# Shaping a minibinder to a DUF1436 domain

A tyrosine sits in a loop at one side of this binding site, just after a pair of lysines. It belongs to the target, a DUF1436 domain-containing protein from Bacillota, whose site also takes in several strands, other loops and some helix.

Target sequence: MEVTFKNVDIYVDNSENLIAIPHGHSKKYSMAGLDIILTLSSPYNDEQLAIFLEDAMSKCFCQEADDTSGLSSLEKHLQIKGYSKATKSRRLVGFEWFADQGYVLMPTQKKRGFVHMEDKKINLGHEVSKEALAAAFREAMTLSI

The starting binder was a helical miniprotein of 92 residues: MSDEEEIEKLRKKMLKLAEDLKKNPDDGKKIKELLDGAEELYDIAKRNKGLKEKVIEVLHEIVEEVKKVPSEKNGNAYYIIDDIRQIILFLN

Here is the predicted structure of the unmutated complex.
């Protein structure tokens, strides 16, 4: 199957430490988080942030998602049972790529799940400098609630 | 109406919405109605723990139908599925 959309879930804690979970193929959900964890501890500069985001995106579809364990990749990484508990005091930013539109930073609102804030998404196109990518991520992080 | 009856009403409505989205995947009103239904199912499962497994079954059924929605023009099907997956994760 040709890949036309990629997503990385980036969890942000109160200190702005980052946990990135790239997505791959899932039979249950078409696409879901992989058992691949990248982390970046605050503080970080724009170059470190952009490289981190690019690295996480490069892992999308490198393997299959685990549909069988009943645990999200975040729960496994944190060794916490319960997604609500694992995401406590965390925001989520989606780092996305569309084959026809390019890169997107998607802020979210935590309700009965992390709901995509489509009206506040940041479209970057295909040609994105490291500086522009880092700035857009920081904006999306600020917009996420 | 009982919670069981409400679940079945939501199931039928959401399946119809998923069918409509196969024909017009950019229908923002129907997308919102479908996701509102998922949130209502979440609320039922939170207030009535005996129905949690039934709610999760319905949500997976909806996911299976939304996987059939065309997605080559935009990511709406993906966003719907991911929002529902998030709800299921929060129920577990």

All structures and binding changes described here are computational predictions, and none was observed in an experiment. Each step altered the best design so far, called the baseline, and was compared with it.

## Step 1: L89K

L89K scored below the baseline. The binder's Leu89, on helix 4, had packed against the target's Ser72 and Tyr83. Lysine kept the Tyr83 contact and added a hydrogen bond to it, but lost Ser72. A branched, nonpolar side chain probably suited this spot better than a flexible, charged one.

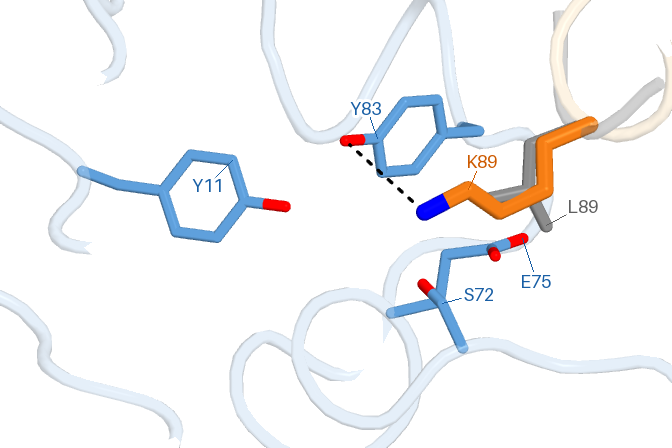
L89K near the target's Ser72 and Tyr83, with the old side chain gray, the new one orange and target residues blue. The close-ups each come from a single predicted structure, whose polar contacts are dashed; some don't hold up in repeat predictions, and the text doesn't count them.

## Step 2: D43N

With D43N, the design scored level with the baseline. Asp43, on binder helix 2, had formed a salt bridge with the target's Arg112, whereas neutral asparagine made no lasting contact. The bridge seemed dispensable, perhaps because the binder's Glu39 also paired with that arginine. The change was not kept.

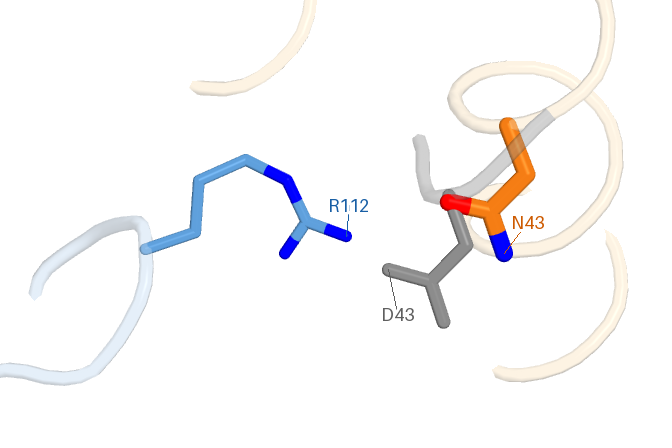
D43N beside the target's Arg112.

## Step 3: F90K

F90K made no appreciable difference. Near the end of binder helix 4, Phe90 had lain against the target's Tyr83, Ser84, Lys110, Gly113 and Phe114. Lysine touched Tyr83 and Arg112 and hydrogen-bonded to the latter's backbone. Phenylalanine stayed, but its broad contact apparently contributed less than its extent suggested.

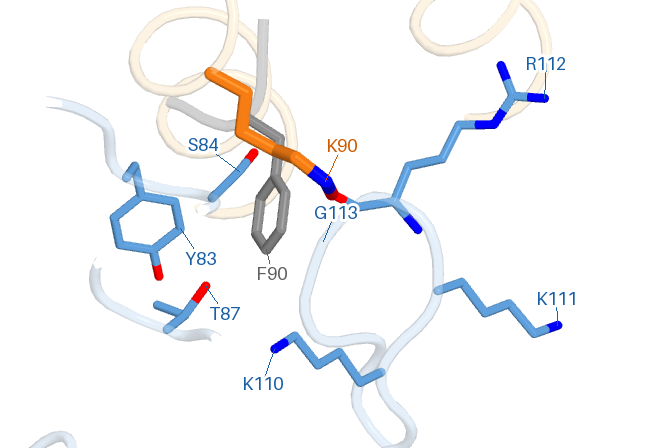
F90K among the target's Tyr83, Ser84, Lys110, Arg112 and Gly113.

## Step 4: I81F

The I81F variant scored below the baseline. Ile81, on binder helix 4, had rested against the target's loop tyrosine, Tyr29. Phenylalanine reached Ser30 as well, but the salt bridge from the binder's Arg85 to the target's Asp9 disappeared, as did some packing elsewhere. The larger ring may have disturbed how the helix sat.

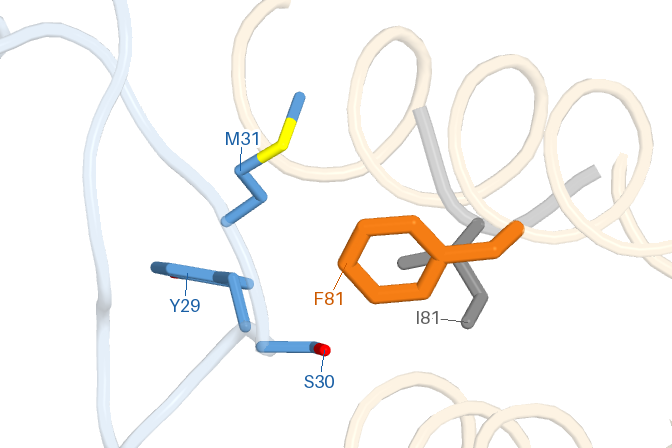
I81F next to the target's Tyr29, Ser30 and Met31.

## Step 5: D83W

D83W left the design on a par with the baseline and was set aside. The binder's Asp83, on helix 4, had hydrogen-bonded to the target's His116. Tryptophan instead lay along Gly113, Phe114 and Val115, while the binder's Tyr79 lost its hold on the target's Glu96. New packing and lost polar contacts may have cancelled out.

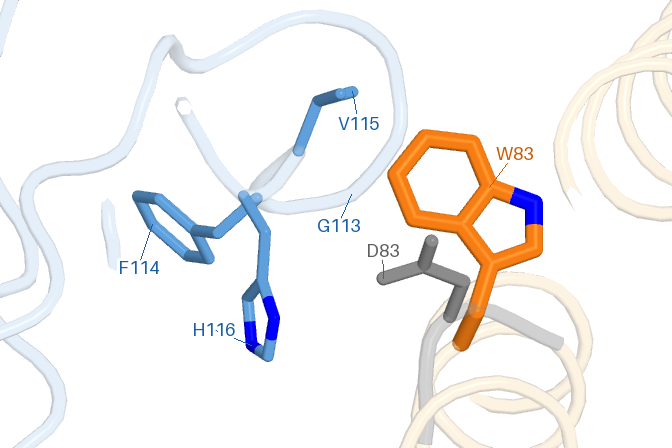
D83W alongside the target's Gly113, Phe114, Val115 and His116.

## Step 6: F90V

F90V scored above the baseline and was carried forward. In place of the binder's extensively packed phenylalanine, valine only grazed the target's Tyr83, Ser84 and Arg112, and several contacts elsewhere were lost. The contacts did not explain the gain. One possibility is that a compact side chain fitted more easily here than either the ring or the long lysine.

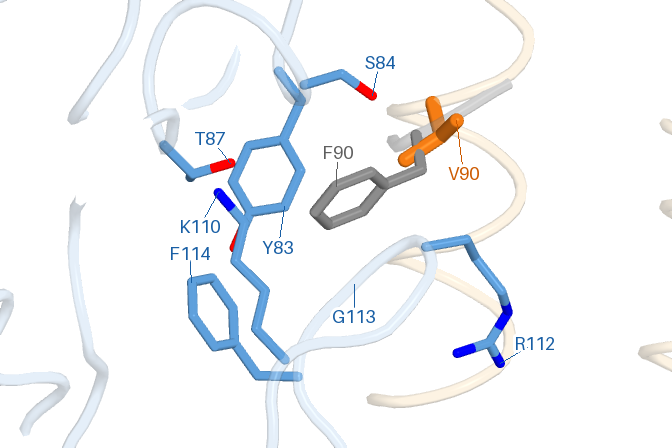
F90V near the target's Tyr83, Ser84, Arg112 and Phe114.

## Step 7: L89G

After L89G, the design scored far below the baseline. Removing the binder's leucine side chain ended its packing on the target's Ser72 and left only a faint touch on Tyr83. Glycine also tends to destabilize helices, so both the interface and helix 4 itself may have suffered.

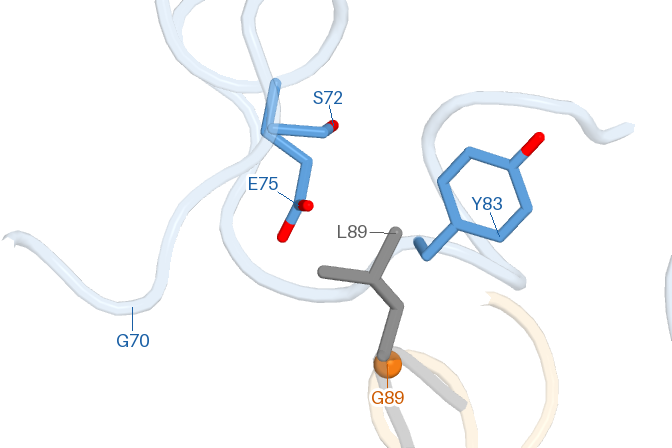
L89G facing the target's Ser72, Glu75 and Tyr83.

## Step 8: V63H

V63H came in below the baseline. On binder helix 3, histidine touched the target's Tyr29 just as valine had, but the binder's His60 and Ile81 both lost contact with that ring. New polar contacts elsewhere did not compensate. The larger, more polar side chain probably disrupted the cluster around the tyrosine.

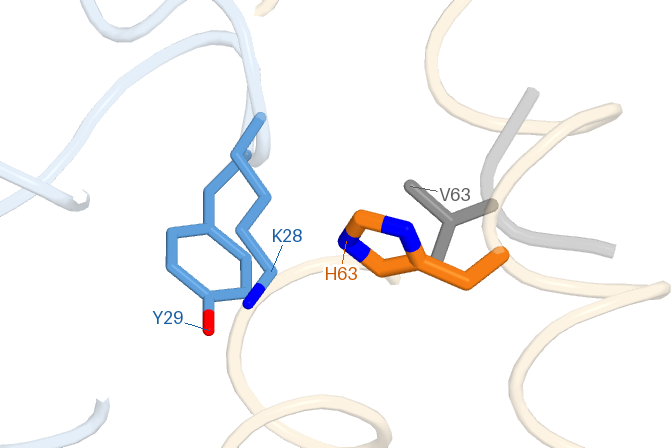
V63H beside the target's Lys28 and Tyr29.

## Step 9: Q86E and I88V

Together, Q86E and I88V scored even with the baseline, and neither was retained. Both lay on binder helix 4. Gln86 had packed on the target's Tyr83, Gly113 and Phe114 and hydrogen-bonded to the Phe114 backbone. Glutamate preserved that bond and added one to Tyr83, but lost the Phe114 packing. At binder position 88, valine merely brushed the target's Tyr29, as isoleucine had.

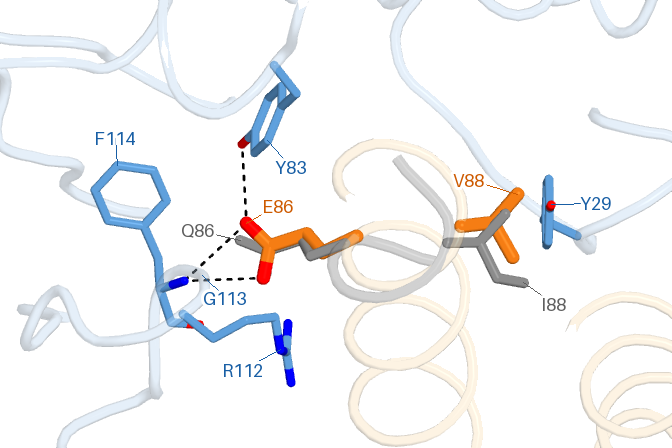
Q86E and I88V with the target's Tyr29, Tyr83, Gly113 and Phe114.

## Step 10: E39K and Q86E

Pairing E39K with Q86E put the design far below the baseline. No reliable binding arrangement was predicted, so new contacts could not be assigned. The binder's Glu39, on helix 2, had formed a salt bridge with the target's Arg112, and lysine would bring like charges together. Because Q86E had been tolerated in step 9, the charge reversal was the likelier cause, although it was never tested alone.

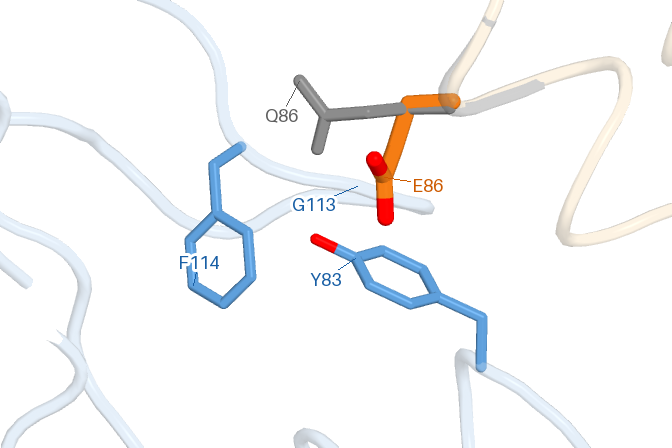
Q86E near the target's Tyr83, Gly113 and Phe114, with the variant laid onto the earlier design's pose.

## Step 11: L89F

L89F scored below the baseline. The binder's new phenylalanine kept leucine's contacts with the target's Ser72 and Tyr83 and extended to Leu71. Elsewhere, the binder's Asp82 came close to the target's similarly charged Asp9. Being hydrophobic was evidently not enough at position 89, where size and shape seemed to matter too.

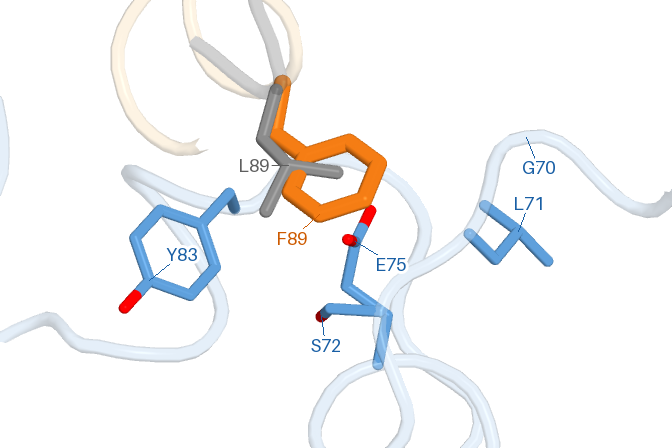
L89F against the target's Leu71, Ser72 and Tyr83.

## Step 12: E64N and I81M

The combination of E64N and I81M also scored below the baseline. Glu64, on binder helix 3, had only skimmed the target's Lys27 and Lys28, and asparagine held no stable contact. At binder position 81, methionine reached beyond the target's Tyr29 to Ser30, as phenylalanine had. That parallel suggested a preference for the shorter isoleucine, but the two changes could not be separated.

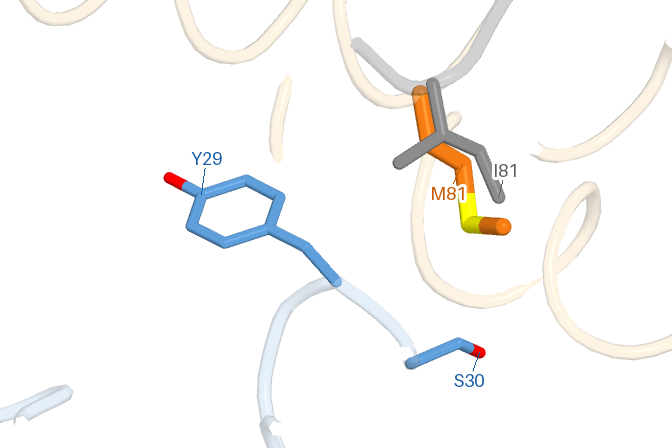
I81M next to the target's Tyr29 and Ser30.

## Step 13: Y79R and D82Y

Y79R with D82Y scored above the baseline, and both were adopted. On binder helix 4, Tyr79 had hydrogen-bonded to the target's Glu96 and packed on it, Met106, His116 and Glu118. Arginine replaced this with salt bridges to both glutamates.

At binder position 82, tyrosine kept aspartate's contact with the target's His116 and added packing and a hydrogen bond to Asp9. The pair thus added a positive charge and removed a negative one opposite acidic strands, a plausible source of their joint gain.

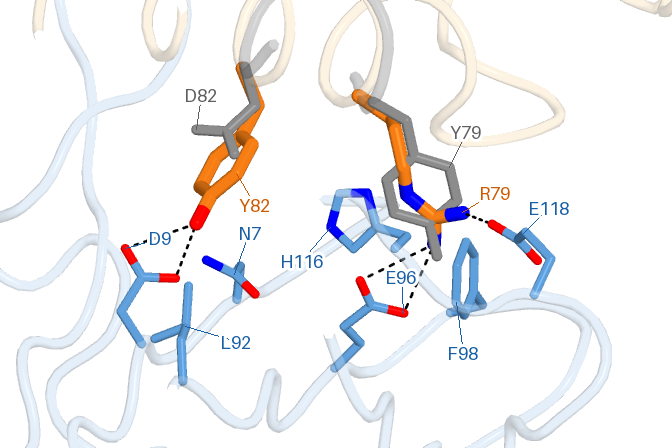
Y79R and D82Y across from the target's Asp9, Glu96, His116 and Glu118.

## Step 14: L89N

With L89N, the design fell below the baseline. The binder's asparagine still touched the target's Tyr83 but no longer met Ser72, and the binder's His60 lost its contacts with the target's Lys28 and Tyr29. A shorter, polar side chain presumably filled leucine's space poorly.

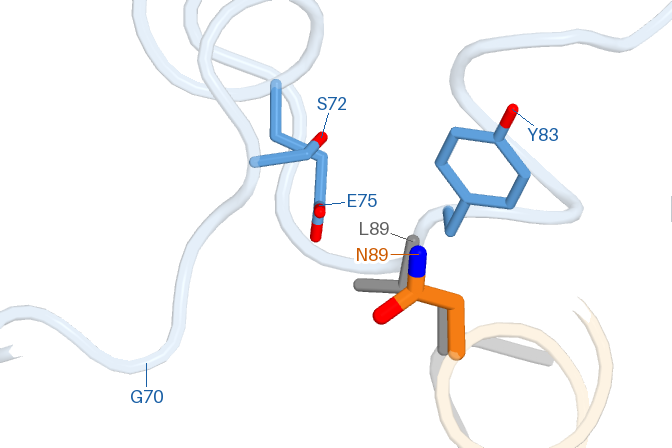
L89N near the target's Ser72, Glu75 and Tyr83.

## Step 15: D83E

D83E scored above the baseline and took its place. The binder's Asp83 had made a hydrogen bond to the target's His116 in the preceding design. Glutamate, longer by a methylene group, bonded to both the side chain and backbone of His116 and packed on it and Val115. The binder's Glu39 also gained a salt bridge to the target's Lys111. Extra reach with a polar tip probably helped, since tryptophan's bulk had brought no gain.

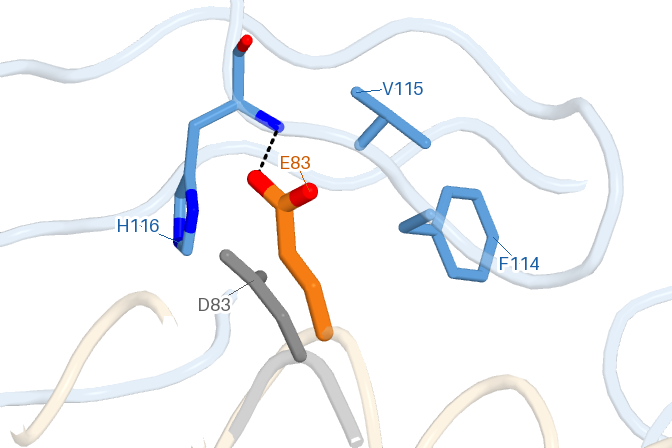
D83E beside the target's Phe114, Val115 and His116.

## Step 16: E39Q and R79Y

E39Q and R79Y together matched the baseline, which stayed unchanged. At binder position 39, glutamine exchanged salt bridges with the target's Lys111 and Arg112 for a hydrogen bond to Arg112. At binder position 79, tyrosine gave up the bridges to the target's Glu96 and Glu118 but recovered its earlier hydrogen bond and packing. Neither charge appeared essential, which cautioned against crediting arginine alone for step 13.

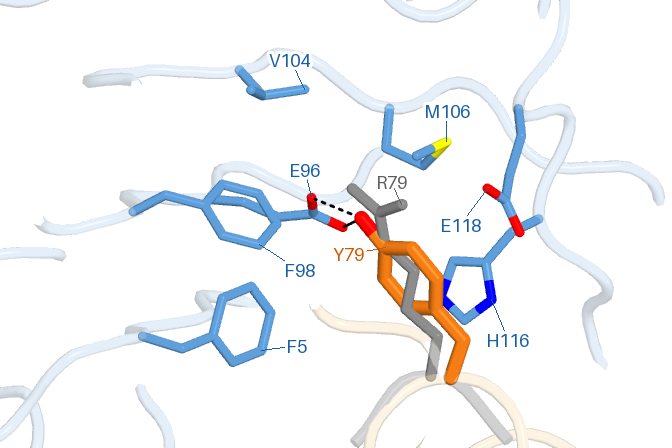
R79Y among the target's Glu96, Met106, His116 and Glu118.

## Step 17: Y82F

Y82F scored neither above nor below the baseline and was not adopted. Without its hydroxyl, the binder's ring lost the hydrogen bond to the target's Asp9, but still packed on Asp9 and His116 and now touched His23 and Leu92. Either the bond mattered little or the added packing made up for it.

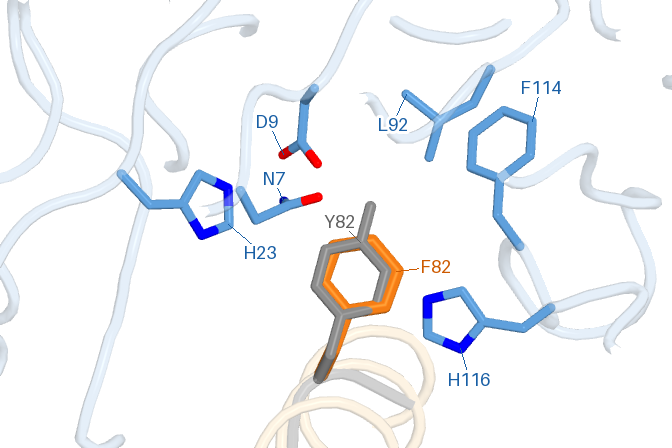
Y82F with the target's Asp9, His23, Leu92 and His116.

## Step 18: E64Q

The E64Q design was level with the baseline. The binder's Glu64 had made only glancing contact with the target's Lys28, while glutamine hydrogen-bonded to that residue's backbone. A bond at the exposed rim competes with water, which may explain the lack of benefit. Glutamate remained.

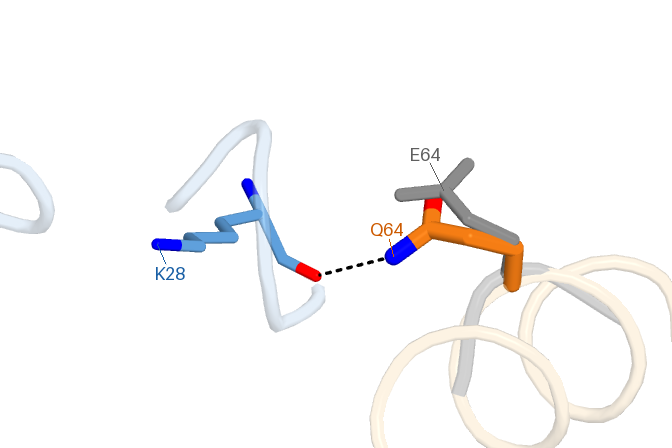
E64Q beside the target's Lys28.

## Step 19: E72K and Y82S

E72K combined with Y82S scored about the same as the baseline, so neither was kept. In a binder loop, position 72 hardly met the target's Thr4 with either side chain. At binder position 82, serine lost tyrosine's contacts with the target's Asp9 and only brushed His116. Unless E72K masked a loss, the ring was unnecessary, and shedding the original aspartate may have mattered more.

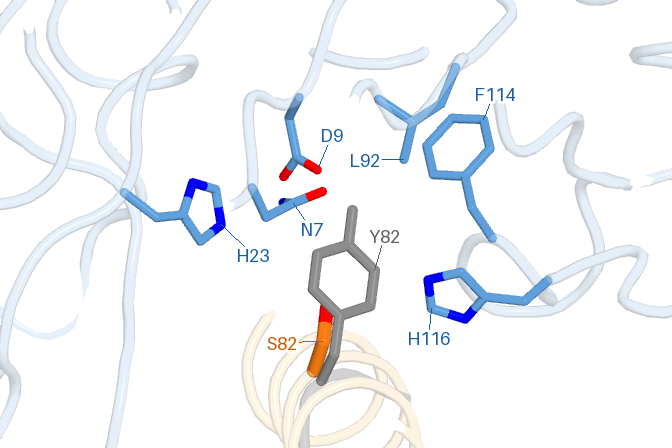
Y82S facing the target's Asp9, His23, Leu92 and His116.

## The resulting design

The best design came from step 15 and carried Y79R, D82Y, D83E and F90V, all on helix 4. It scored far above the starting binder, and its interface was predicted with confidence.

Final sequence: MSDEEEIEKLRKKMLKLAEDLKKNPDDGKKIKELLDGAEELYDIAKRNKGLKEKVIEVLHEIVEEVKKVPSEKNGNAYRIIYEIRQIILVLN

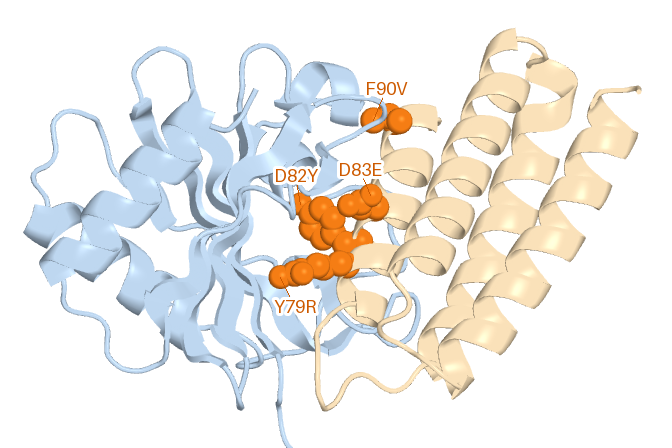
The whole final complex, with the target pale blue, the binder pale orange and the side chains that differ from the start shown as orange spheres.

## What this target wants

The predictions favor an interface carried mainly by binder helix 4. Leucine at position 89, against the target's Ser72 and Tyr83, was the clearest preference, since lysine, glycine, phenylalanine and asparagine all scored below it. Next door, position 90 did best with a compact valine.

Along the target's strands, the predictions favor glutamate at binder position 83, long enough to reach the side chain and backbone of His116. Position 82 accepted tyrosine, phenylalanine or, in a paired change, serine, suggesting a neutral residue opposite the target's Asp9. Binder position 79 accommodated arginine or tyrosine facing the target's Glu96 and Glu118, and the binder's Gln86 supplied a hydrogen bond to the target's Phe114 backbone.

Around the target's Tyr29, the modelled preference was for modest, branched side chains, the binder's Val63 and Ile81. Opposite the target's Lys111 and Arg112, an acidic or neutral polar residue served at binder position 39. The predictions argue against replacing Leu89, adding bulk around Tyr29 and, more tentatively, placing a positive charge at position 39.